# A nanobody against the zinc finger CGNR domain-containing protein of Tsukamurella

The most distinctive feature of this site is a tyrosine near the very start of the target's chain. It lies on a helix, and several parts of the nanobody meet on it. The target is the zinc finger CGNR domain-containing protein from Tsukamurella, and the binder is a single-domain antibody that reaches it mainly through its three CDR loops. Nobody has measured binding here: the structures and the effects described are all the output of a prediction model.

Target sequence: MFSYDTKSALASAAELVNTAPDATTGRLERLPDEAALRDFVARWGWTGPIPIRPDELDRVYAVRALLRELWDSAADEARAVSLINRMLREAHVLPQLARHDDWPYHLHGWSDETPIAERFLAEPAMGLVDMVRADALDRLRVCSAPDCAGVLVDFTRNSSRRYCDDGCNNRLNVAAYRARRA

Starting nanobody: QVQLQESGGGLVQAGGSLRLSCAASERTLEDYPMGWFRQGPGKEREFAAAIVDDGDNAYYADSVKGRFTISRDNDKNTVYLQMNSLKPDDTAVYYCAAVRYVFPGGLRRADQYKYWGQGTQVTVSS

Modelled complex:
């Protein structure tokens, strides 16, 4: 059983990976500029102020690529652990218990001065430690839709989620329905 | 796909109580945070309550805190909103909504929710 902090951290990391043009059938860069990054951070933002440095977008792209490599390596535990340990080192953080707004105390691996790219390393890395310790890396998946490379994390009780987006699932169900009637 | 159906709305006198239900018909709700939103006459849709699991992770708008209780029964794929000490200002169409895992601040934002019910009318007479 994973905390909501772990679930939301990994869900937001998957959504970051899925902004890349190679993640979806549309091949669209969904973070083309700083304005798009600010919108994404606002939607998936962490608590408190979040500094955005000059060239922060390029740093976010590098983190996104590292997260993609982690998802692609999830079946290779030694490789995945090596990548997770790299994320922990590069985030330069000391885990803290913290409380923001009216949310319960949670692990917080950064200061108010930590830029967004480092936060996208730190929060998923701490959640991934929980996943490794629970022998749950198999819940990090690439979408089962044949024309999609989107990623997901599966927190269903029965380990049954296989699609990154309900649209991918719905499109395949409609195709299967029509094939049975053809 | 998640299909949501609200029930339990109606007319009630001020100070009274109602219990709203929201049932999902196609898949378990266990990995979906659920929210209740409401839209009063001439007003924008606003957050009322949200729940992320069976435990203590329930969140409320200040205007309903202490009077409304959100709960869920995953075996029945149903989320409930118990509304007590109702006021005329609680008159609204109440909507159930679902989304897969959002950050905590997003639970209060209607634009984060992907699936919506059709709504049920609650009218509180003075």
């Amino acid at each position: 059983m994973f905390s909501y902090d772990t679930k939301s951290a990994l869900a937001s990391a998957a959504e970051l990976v899925n902004t890349a043009p190679d993640a979806t059938t549309g091949r669209l860069e969904r973070l083309p500029d700083e304005a798009a990054l600010r919108d994404f951070v606002a939607r998936w933002g962490w608590t408190g102020p979040i500094p955005i440095r000059p060239d922060e977008l390029d740093r976010v792209y590098a983190v996104r690529a590292l997260l993609r490599e982690l998802w692609d390596s999830a079946a290779d535990e030694a490789r995945a652990v090596s990548l997770i340990n790299r994320m922990l080192r590069e985030a330069h953080v000391l885990p803290q218990l913290a409380r923001h707004d009216d949310w319960p105390y949670h692990l917080h691996g950064w200061s108010d001065e930590t830029p967004i790219a480092e936060r996208f390393l730190a929060e998923p890395a701490m959640g991934l430690v929980d996943m490794v310790r629970a022998d749950a890396l198999d819940r990090l998946r690439v979408c089962s839709a044949p024309d999609c490379a989107g990623v997901l994390v599966d927190f269903t009780r029965n380990s049954s989620r296989r699609y990154c987006d309900d649209g991918c699932n719905n499109r395949l169900n409609v195709a299967a329905y029509r094939a049975r009637r053809a | 796909q998640v299909q949501l159906q609200e029930s339990g709305g109606g007319l009630v006198q001020a100070g009274g109580s109602l219990r709203l239900s929201c049932a999902a018909s196609e898949r378990t709700l266990e990995d979906y945070p659920m929210g209740w939103f409401r839209q009063g006459p001439g007003k924008e849709r606003e957050f009322a309550a949200a729940i992320v699991d069976d435990g203590d992770n329930a969140y409320y708008a200040d205007s309903v805190k202490g009077r409304f209780t959100i709960s869920r029964d995953n075996d029945k794929n149903t989320v409930y909103l118990q509304m007590n000490s109702l006021k005329p200002d609680d008159t609204a169409v109440y909507y159930c909504a679902a989304v897969r895992y959002v950050f905590p601040g997003g639970l209060r934002r209607a634009d984060q929710y992907k699936y919506w019910g059709q709504g049920t009318q609650v009218t509180v007479s003075s």

Residues are numbered sequentially along each chain, not by an antibody scheme. The tyrosine is the target's Tyr4. Around it lie more aromatic residues (Trp44, Trp103, Phe155), basic ones (Lys7, Arg43, Arg157, Arg161) and acidic ones (Asp102, Asp166). In the starting model, the nanobody's Pro33, Val52 and Tyr101 rest on Tyr4, Phe103 covers Trp44, and Pro104 and Tyr59 lie against Trp103. Charged pairs frame this core: Glu30 with Arg157, Arg100 with Asp166, and Arg108 with Asp102.

## Arg27Tyr, Phe103Met and Gln112Asp

The first mutant starts from the original nanobody. Arg27, in CDR1, has no lasting contact with the target. In CDR3, Phe103 lies against the target's Trp44 and Gln112 against its Arg43.

The mutant is predicted to bind more weakly, so the starting nanobody remains the best design so far. The model does not place the new side chains reliably, and the three substitutions cannot be separated. The old contacts do not explain the drop: an acid at 112 might even be expected to suit Arg43.

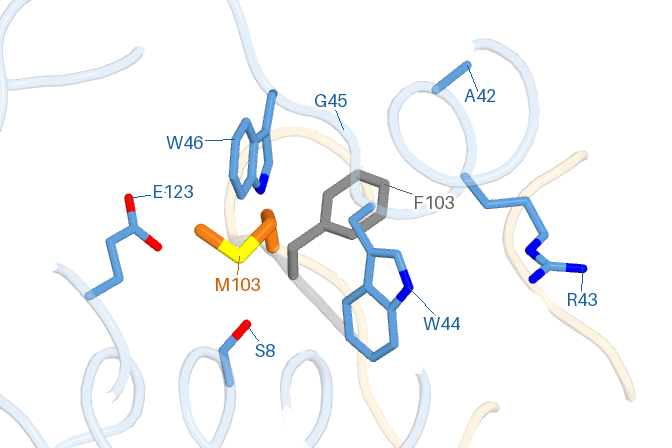
Close-up of Phe103Met near the target's Trp44, Arg43 and Trp46, with the old side chain gray, the new one orange and the target's residues blue. Only one of the repeated predictions is pictured each time, with dashes for its possible hydrogen bonds; a bond that most other predictions lack is treated as absent in the text.

## Gln112Asn

This single substitution shortens the CDR3 side chain that lies against the target's Arg43, keeping its amide group.

Predicted affinity rises, and Gln112Asn is carried forward in the best design so far. Asn112 still rests on Arg43, so the contacts look unchanged and do not account for the gain. A shorter amide may simply fit better beside the arginine.

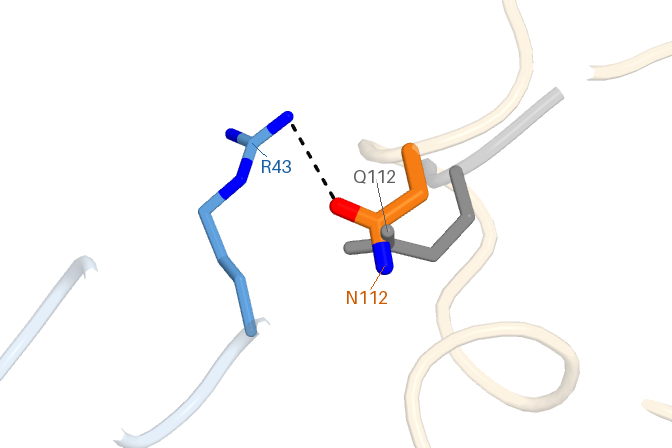
Close-up of Gln112Asn beside the target's Arg43.

## Asp54Tyr, Tyr101Asn, Val102Met and Pro104Leu

One substitution is in CDR2 and three are in CDR3. All four original residues make only light contact: Asp54 with the target's Lys7, Tyr101 with Ala11 and Trp44, Val102 with Tyr4 and Ser8, and Pro104 with Tyr4.

The mutant is predicted to bind much more weakly and is dropped. Its binding position is not dependable, so no new contacts can be read from it. Asn101 gives up an aromatic ring for a small polar group, which may contribute, but the four changes are not tested apart.

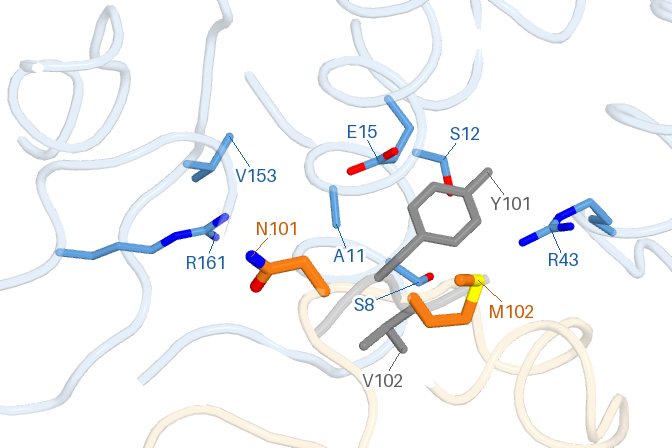
Close-up of Tyr101Asn and Val102Met, with the mutant laid onto the earlier design's pose, near the target's Ser8, Ala11, Arg43 and Arg161.

## Tyr32Ile and Leu107Asp

Tyr32, in CDR1, hydrogen-bonds to the target's Asp166. Leu107, in CDR3, rests on Tyr4.

Together these substitutions are predicted to be strongly deleterious, and the best design so far is unchanged. Neither new residue has a trustworthy position. An acid is a poor substitute for a greasy leucine against an aromatic ring, which may be part of the cause; the loss of Tyr32 could be another.

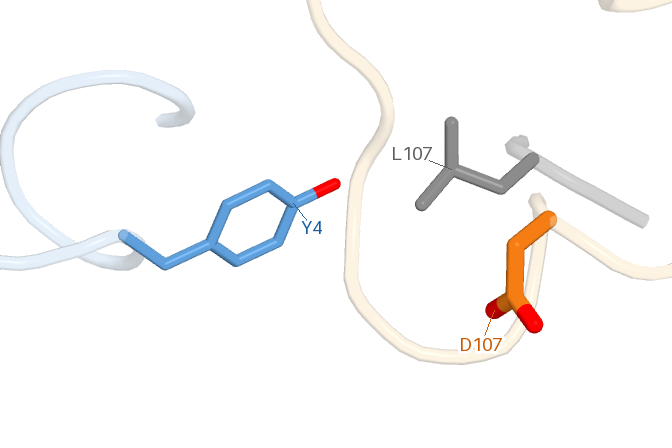
Close-up of Leu107Asp near the target's Tyr4.

## Pro104Lys and Leu107Arg

Both substitutions put a long, positively charged side chain into CDR3. Pro104 brushes the target's Tyr4, and Leu107 lies more firmly on the same residue.

This mutant, too, is predicted to bind far worse, and it is not kept. The model finds no reliable arrangement for either new side chain. Replacing two nonpolar residues with charged ones probably costs greasy contact with Tyr4, though the pair hides each one's share.

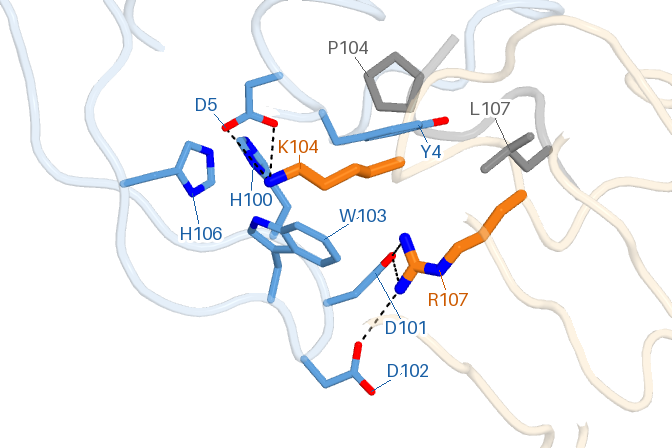
Close-up of Pro104Lys and Leu107Arg near the target's Tyr4, Asp102 and Trp103.

## Asp53Lys

Asp53, in CDR2, forms a salt bridge with the target's Lys7. The substitution reverses its charge.

Predicted affinity falls sharply, and since this is the only change, the loss belongs to it. Asp53 stays in the best design so far. The mutant's pose is too uncertain to show new contacts, but the likely reason is plain: a favorable pairing of opposite charges gives way to two positive charges that repel.

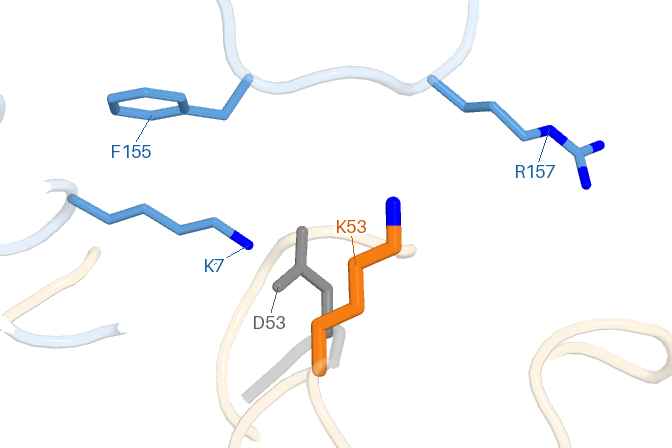
Close-up of Asp53Lys near the target's Lys7, Phe155 and Arg157.

## Arg100Lys, Tyr101Gln, Gly105Thr and Leu107Val

Four CDR3 residues change here. Arg100 pairs with the target's Asp166 while also lying against Arg161, a residue of like charge. Tyr101 lightly touches Ala11 and Trp44, Gly105 grazes Gly45, and Leu107 rests on Tyr4.

The combination is predicted to bind much more weakly, and none of it is carried forward. The new contacts cannot be read with confidence. Arg100Lys keeps the positive charge and Leu107Val stays nonpolar, so a simple change of character at those two positions does not explain the result.

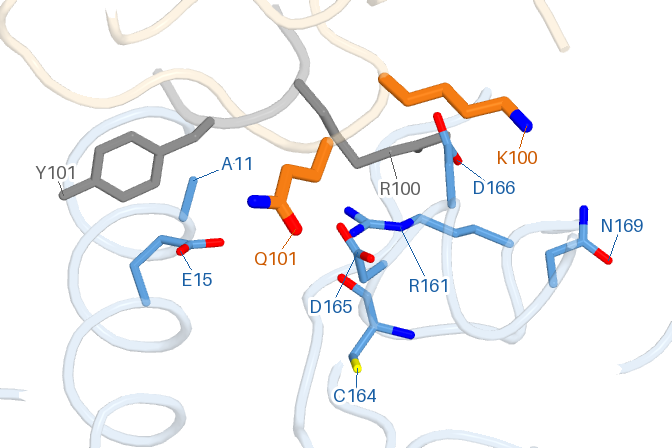
Close-up of Tyr101Gln and Arg100Lys, with the mutant laid onto the earlier design's pose, near the target's Ala11, Arg161, Asp165 and Asp166.

## Tyr115Leu

Tyr115, at the end of CDR3, hydrogen-bonds to the target's Asp166. Leucine cannot make that bond.

The substitution is predicted to be neutral, and the best design so far keeps Tyr115. Leu115 has no lasting contact with the target, and Phe103 no longer rests on Trp44. In exchange, Arg100 forms a salt bridge with the target's Asp165, which may offset what is lost.

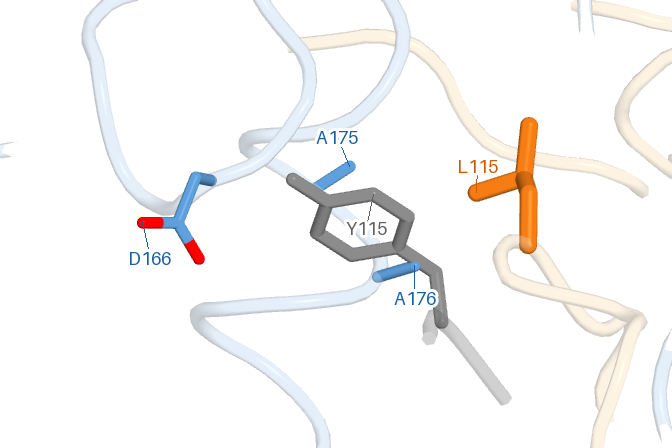
Close-up of Tyr115Leu near the target's Asp166, Ala175 and Ala176.

## Tyr59Phe

Tyr59, in CDR2, lies near the target's Trp103 but holds no steady contact in the current model. The substitution removes only its hydroxyl group.

Predicted affinity hardly moves, and Tyr59 is retained. Phe59 does rest on Trp103, yet this brings no predicted gain. The hydroxyl is apparently not needed here, and the added ring contact seems to be worth little.

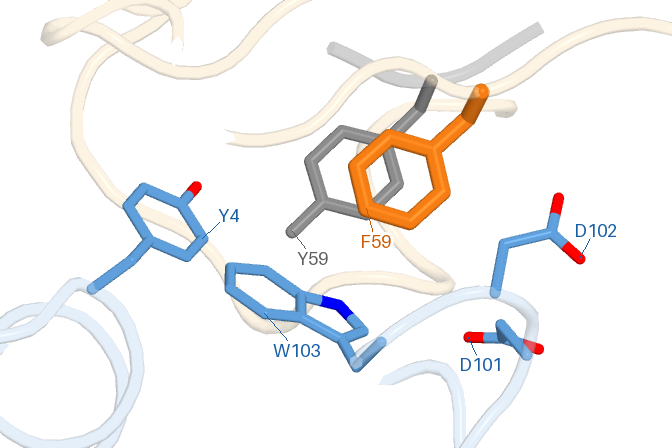
Close-up of Tyr59Phe near the target's Trp103, Tyr4 and Asp102.

## Tyr101Phe

The same small change, loss of a hydroxyl, is now made in CDR3. Tyr101 only lightly touches the target's Ala11 and Trp44.

This mutant is predicted to bind more tightly, and Tyr101Phe joins the best design so far. Phe101 now rests on Tyr4, Lys7 and Phe155, while Asp31 in CDR1 gains a hydrogen bond to the backbone of Arg157. A fully nonpolar ring probably suits this largely aromatic pocket better than one bearing a hydroxyl.

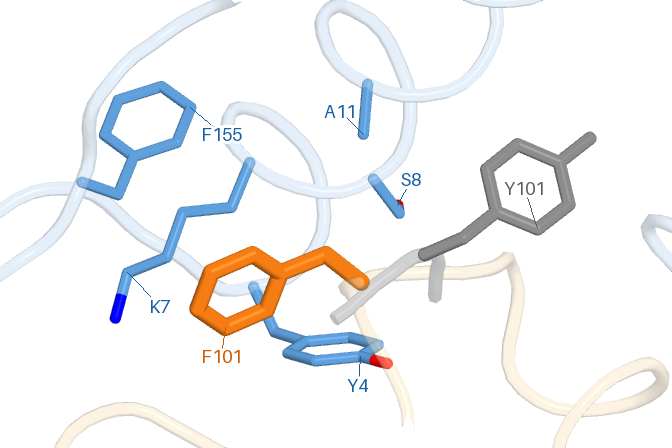
Close-up of Tyr101Phe, with the old binder laid onto the new pose, near the target's Tyr4, Lys7, Ala11 and Phe155.

## Asp53Tyr and Arg109Trp

Asp53 is again paired with the target's Lys7. Arg109, in CDR3, lies against Ala42 and Arg43.

The double mutant is predicted to bind much worse, so both original residues stay. The model offers no firm position for either new ring. Tyrosine cannot supply the negative charge that pairs with Lys7, a likely part of the loss; how much Arg109Trp adds is unknown.

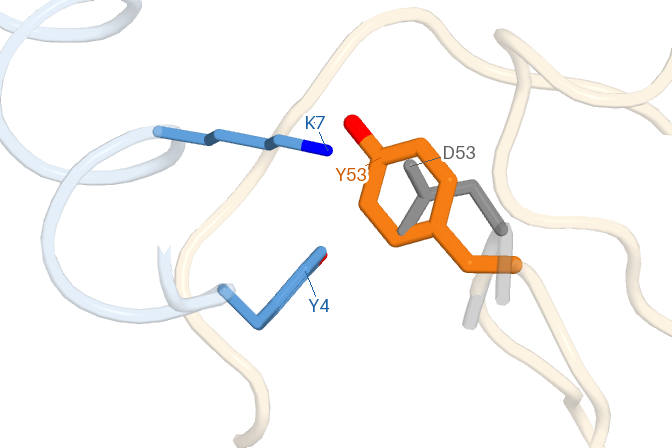
Close-up of Asp53Tyr near the target's Lys7 and Tyr4.

## Gly106Pro

Gly106, in CDR3, skims the target's Arg43, Trp44 and Gly45. Glycine is the most flexible residue and proline the most rigid.

On its own, this substitution is predicted to be severely deleterious, and Gly106 is kept. No dependable pose emerges for the mutant. The stiffer backbone probably prevents the loop from taking the shape it needs.

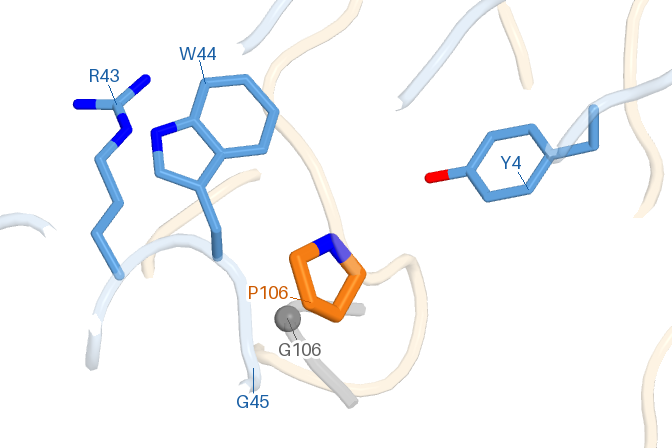
Close-up of Gly106Pro near the target's Tyr4, Arg43, Trp44 and Gly45.

## Arg100Asp

This substitution reverses the charge of Arg100, which lies against the target's Arg161 despite their like charges.

The mutant is predicted to bind more weakly, though the fall is smaller than the steepest ones above, and Arg100 remains. Asp100 ends up close to the target's Glu15, another acid, and the nanobody's Lys114 loses its salt bridge with Asp165. Repulsion between the two acids may explain the loss.

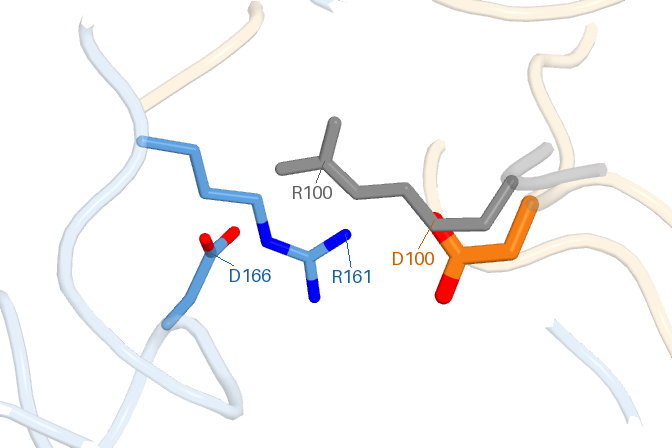
Close-up of Arg100Asp near the target's Arg161 and Asp166.

## Glu30Asp, Asp31Asn, Pro33Met and Pro104Ser

Three CDR1 residues and one CDR3 residue change. Glu30 forms a salt bridge with the target's Arg157; Asp31 lies on Thr156 and hydrogen-bonds to the backbone of Arg157; Pro33 rests on Tyr4, and Pro104 on Trp103.

The set is predicted to bind far more weakly and is discarded. Many contacts nevertheless survive: Asp30 keeps the salt bridge, Met33 stays on Tyr4, and Ser104 stays on Trp103 and adds hydrogen bonds to Tyr4 and His100. Asn31, however, loses its bond to Arg157, and Phe101 no longer rests on Tyr4. Those losses may matter, but the contacts do not settle the cause.

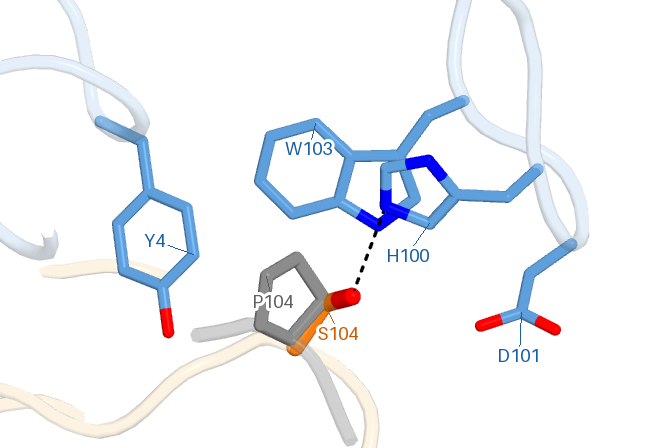
Close-up of Pro104Ser near the target's Trp103, Tyr4 and His100.

## Pro104Ser, Arg109Leu and Asp111Leu

All three substitutions are in CDR3. Pro104 lies on the target's Trp103, Arg109 on Ala42 and Arg43, and the backbone of Asp111 hydrogen-bonds to Arg43.

Predicted affinity again falls steeply, and the best design so far stands. Ser104 still rests on Trp103, but Leu109 only grazes Ala42 and Leu111 has no lasting contact. Farther away, Asp31 loses its hydrogen bond to Arg157 and Lys65 its salt bridge with Asp102. The loss of several polar contacts at once is a plausible reason, with no single substitution to blame.

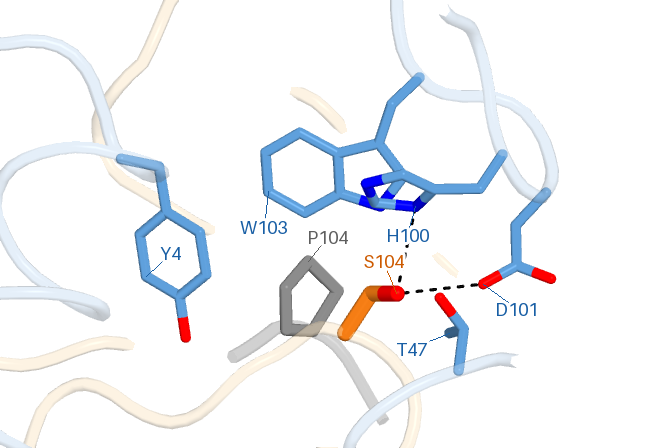
Close-up of Pro104Ser near the target's Trp103, Tyr4 and His100.

## Val52Ile, Phe103Pro and Pro104Ile

Val52, in CDR2, rests on the target's Tyr4. Phe103 makes broad contact with Ser8, Ala9, Trp44, Trp46 and Glu123, and shares a backbone hydrogen bond with Trp44. Pro104 lies on Trp103.

Together the substitutions are predicted to be beneficial, and all three enter the best design so far. Pro103 keeps only Trp44, and Gly106 takes up a backbone hydrogen bond with that residue. Ile52 and Ile104 each touch both Tyr4 and Trp103. This wider nonpolar contact with the two rings may outweigh what Phe103 gives up, but the gain belongs to the group.

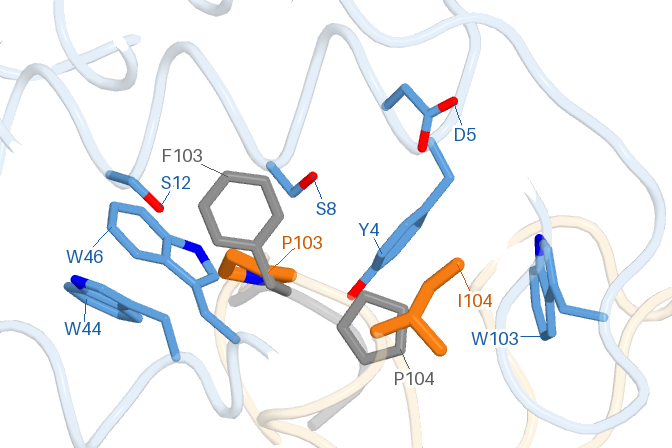
Close-up of Phe103Pro and Pro104Ile near the target's Trp44, Tyr4, Trp46 and Trp103.

## Glu30Asp and Lys114Asp

Glu30, in CDR1, lies against the target's Arg157. Lys114, late in CDR3, currently has no steady contact.

The pair is predicted to bind better, and both substitutions are kept. The nanobody shifts on the target. Asp30 forms a salt bridge with Arg157, and Asp114 forms one with Arg43. There are costs: Asp31 now sits near the target's Asp154, and Gly106 loses its backbone bond with Trp44. Two acids facing two arginines is the likeliest reason for the gain, though the share of each is unknown.

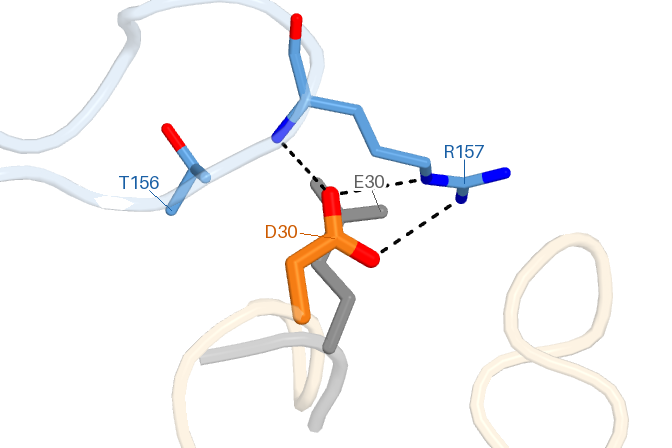
Close-up of Glu30Asp, with the old binder laid onto the new pose, near the target's Thr156 and Arg157.

## Tyr32His, Pro33Ala, Ile52Thr and Asp111Glu

Tyr32 now barely reaches the target's Asp165, Pro33 and Ile52 both rest on Tyr4, and Asp111 has no steady contact.

Predicted affinity rises once more, and all four substitutions are carried forward. The direct contacts do not explain it: Thr52 stays on Tyr4, Ala33 touches it only lightly, and His32 and Glu111 have no lasting contact. One possible help is that Asp31 no longer sits near Asp154, easing a clash of like charges.

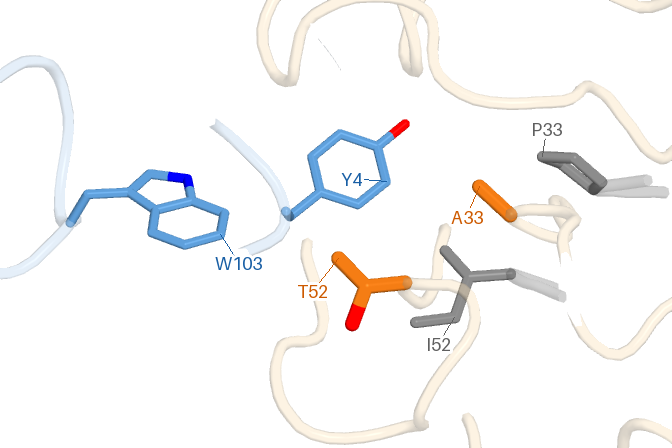
Close-up of Ile52Thr and Pro33Ala near the target's Tyr4 and Trp103.

## The overall best design

The last mutant is the overall best, predicted to bind far more tightly than the starting nanobody, with a confidently modelled interface.

Final nanobody: QVQLQESGGGLVQAGGSLRLSCAASERTLDDHAMGWFRQGPGKEREFAAAITDDGDNAYYADSVKGRFTISRDNDKNTVYLQMNSLKPDDTAVYYCAAVRFVPIGGLRRAENYDYWGQGTQVTVSS

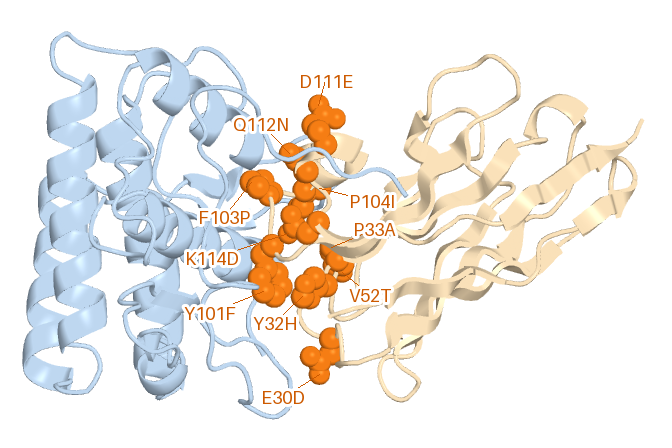
The whole final complex, with the target pale blue, the binder pale orange and the side chains that differ from the start shown as orange spheres.

## What this target wants from a binder

The predictions favor a nonpolar center ringed by well-matched charges. At the center, position 101 wants a nonpolar aromatic ring. Phenylalanine there helps on its own and, in the final model, reaches the target's Tyr4, Lys7, Ala11 and Phe155; the polar Asn and Gln appear only in groups that fail. Position 104 lies over Tyr4 and Trp103. Isoleucine belongs to a successful group, while Lys, Ser and even Leu belong to failing ones, so being nonpolar is not a guarantee. Leu107 is best left alone, since Asp, Arg and Val all accompany large losses, though never alone.

Among the charges, the clearest need is an acid at 53 to meet Lys7: lysine there is ruinous by itself. Arginine at 100 is preferred over aspartate, also tested alone. Aspartates at 30 and 114 pair with Arg157 and Arg43 and help as a pair. Arg109 looks worth keeping, as both replacements sit in failing groups.

Loop shape matters too. Gly106 should not become proline, whereas proline at 103 is accepted within a successful group. Asparagine at 112 is a modest change that helps alone.

Other positions are more forgiving. Tyr59Phe and Tyr115Leu change little, and position 52 works as Val, Ile or Thr, always resting on Tyr4. The main things to avoid are positive charge facing Lys7, acid facing Glu15, and a rigid residue at 106. Where substitutions were tested only together, these lessons remain provisional, and all of them await a binding measurement.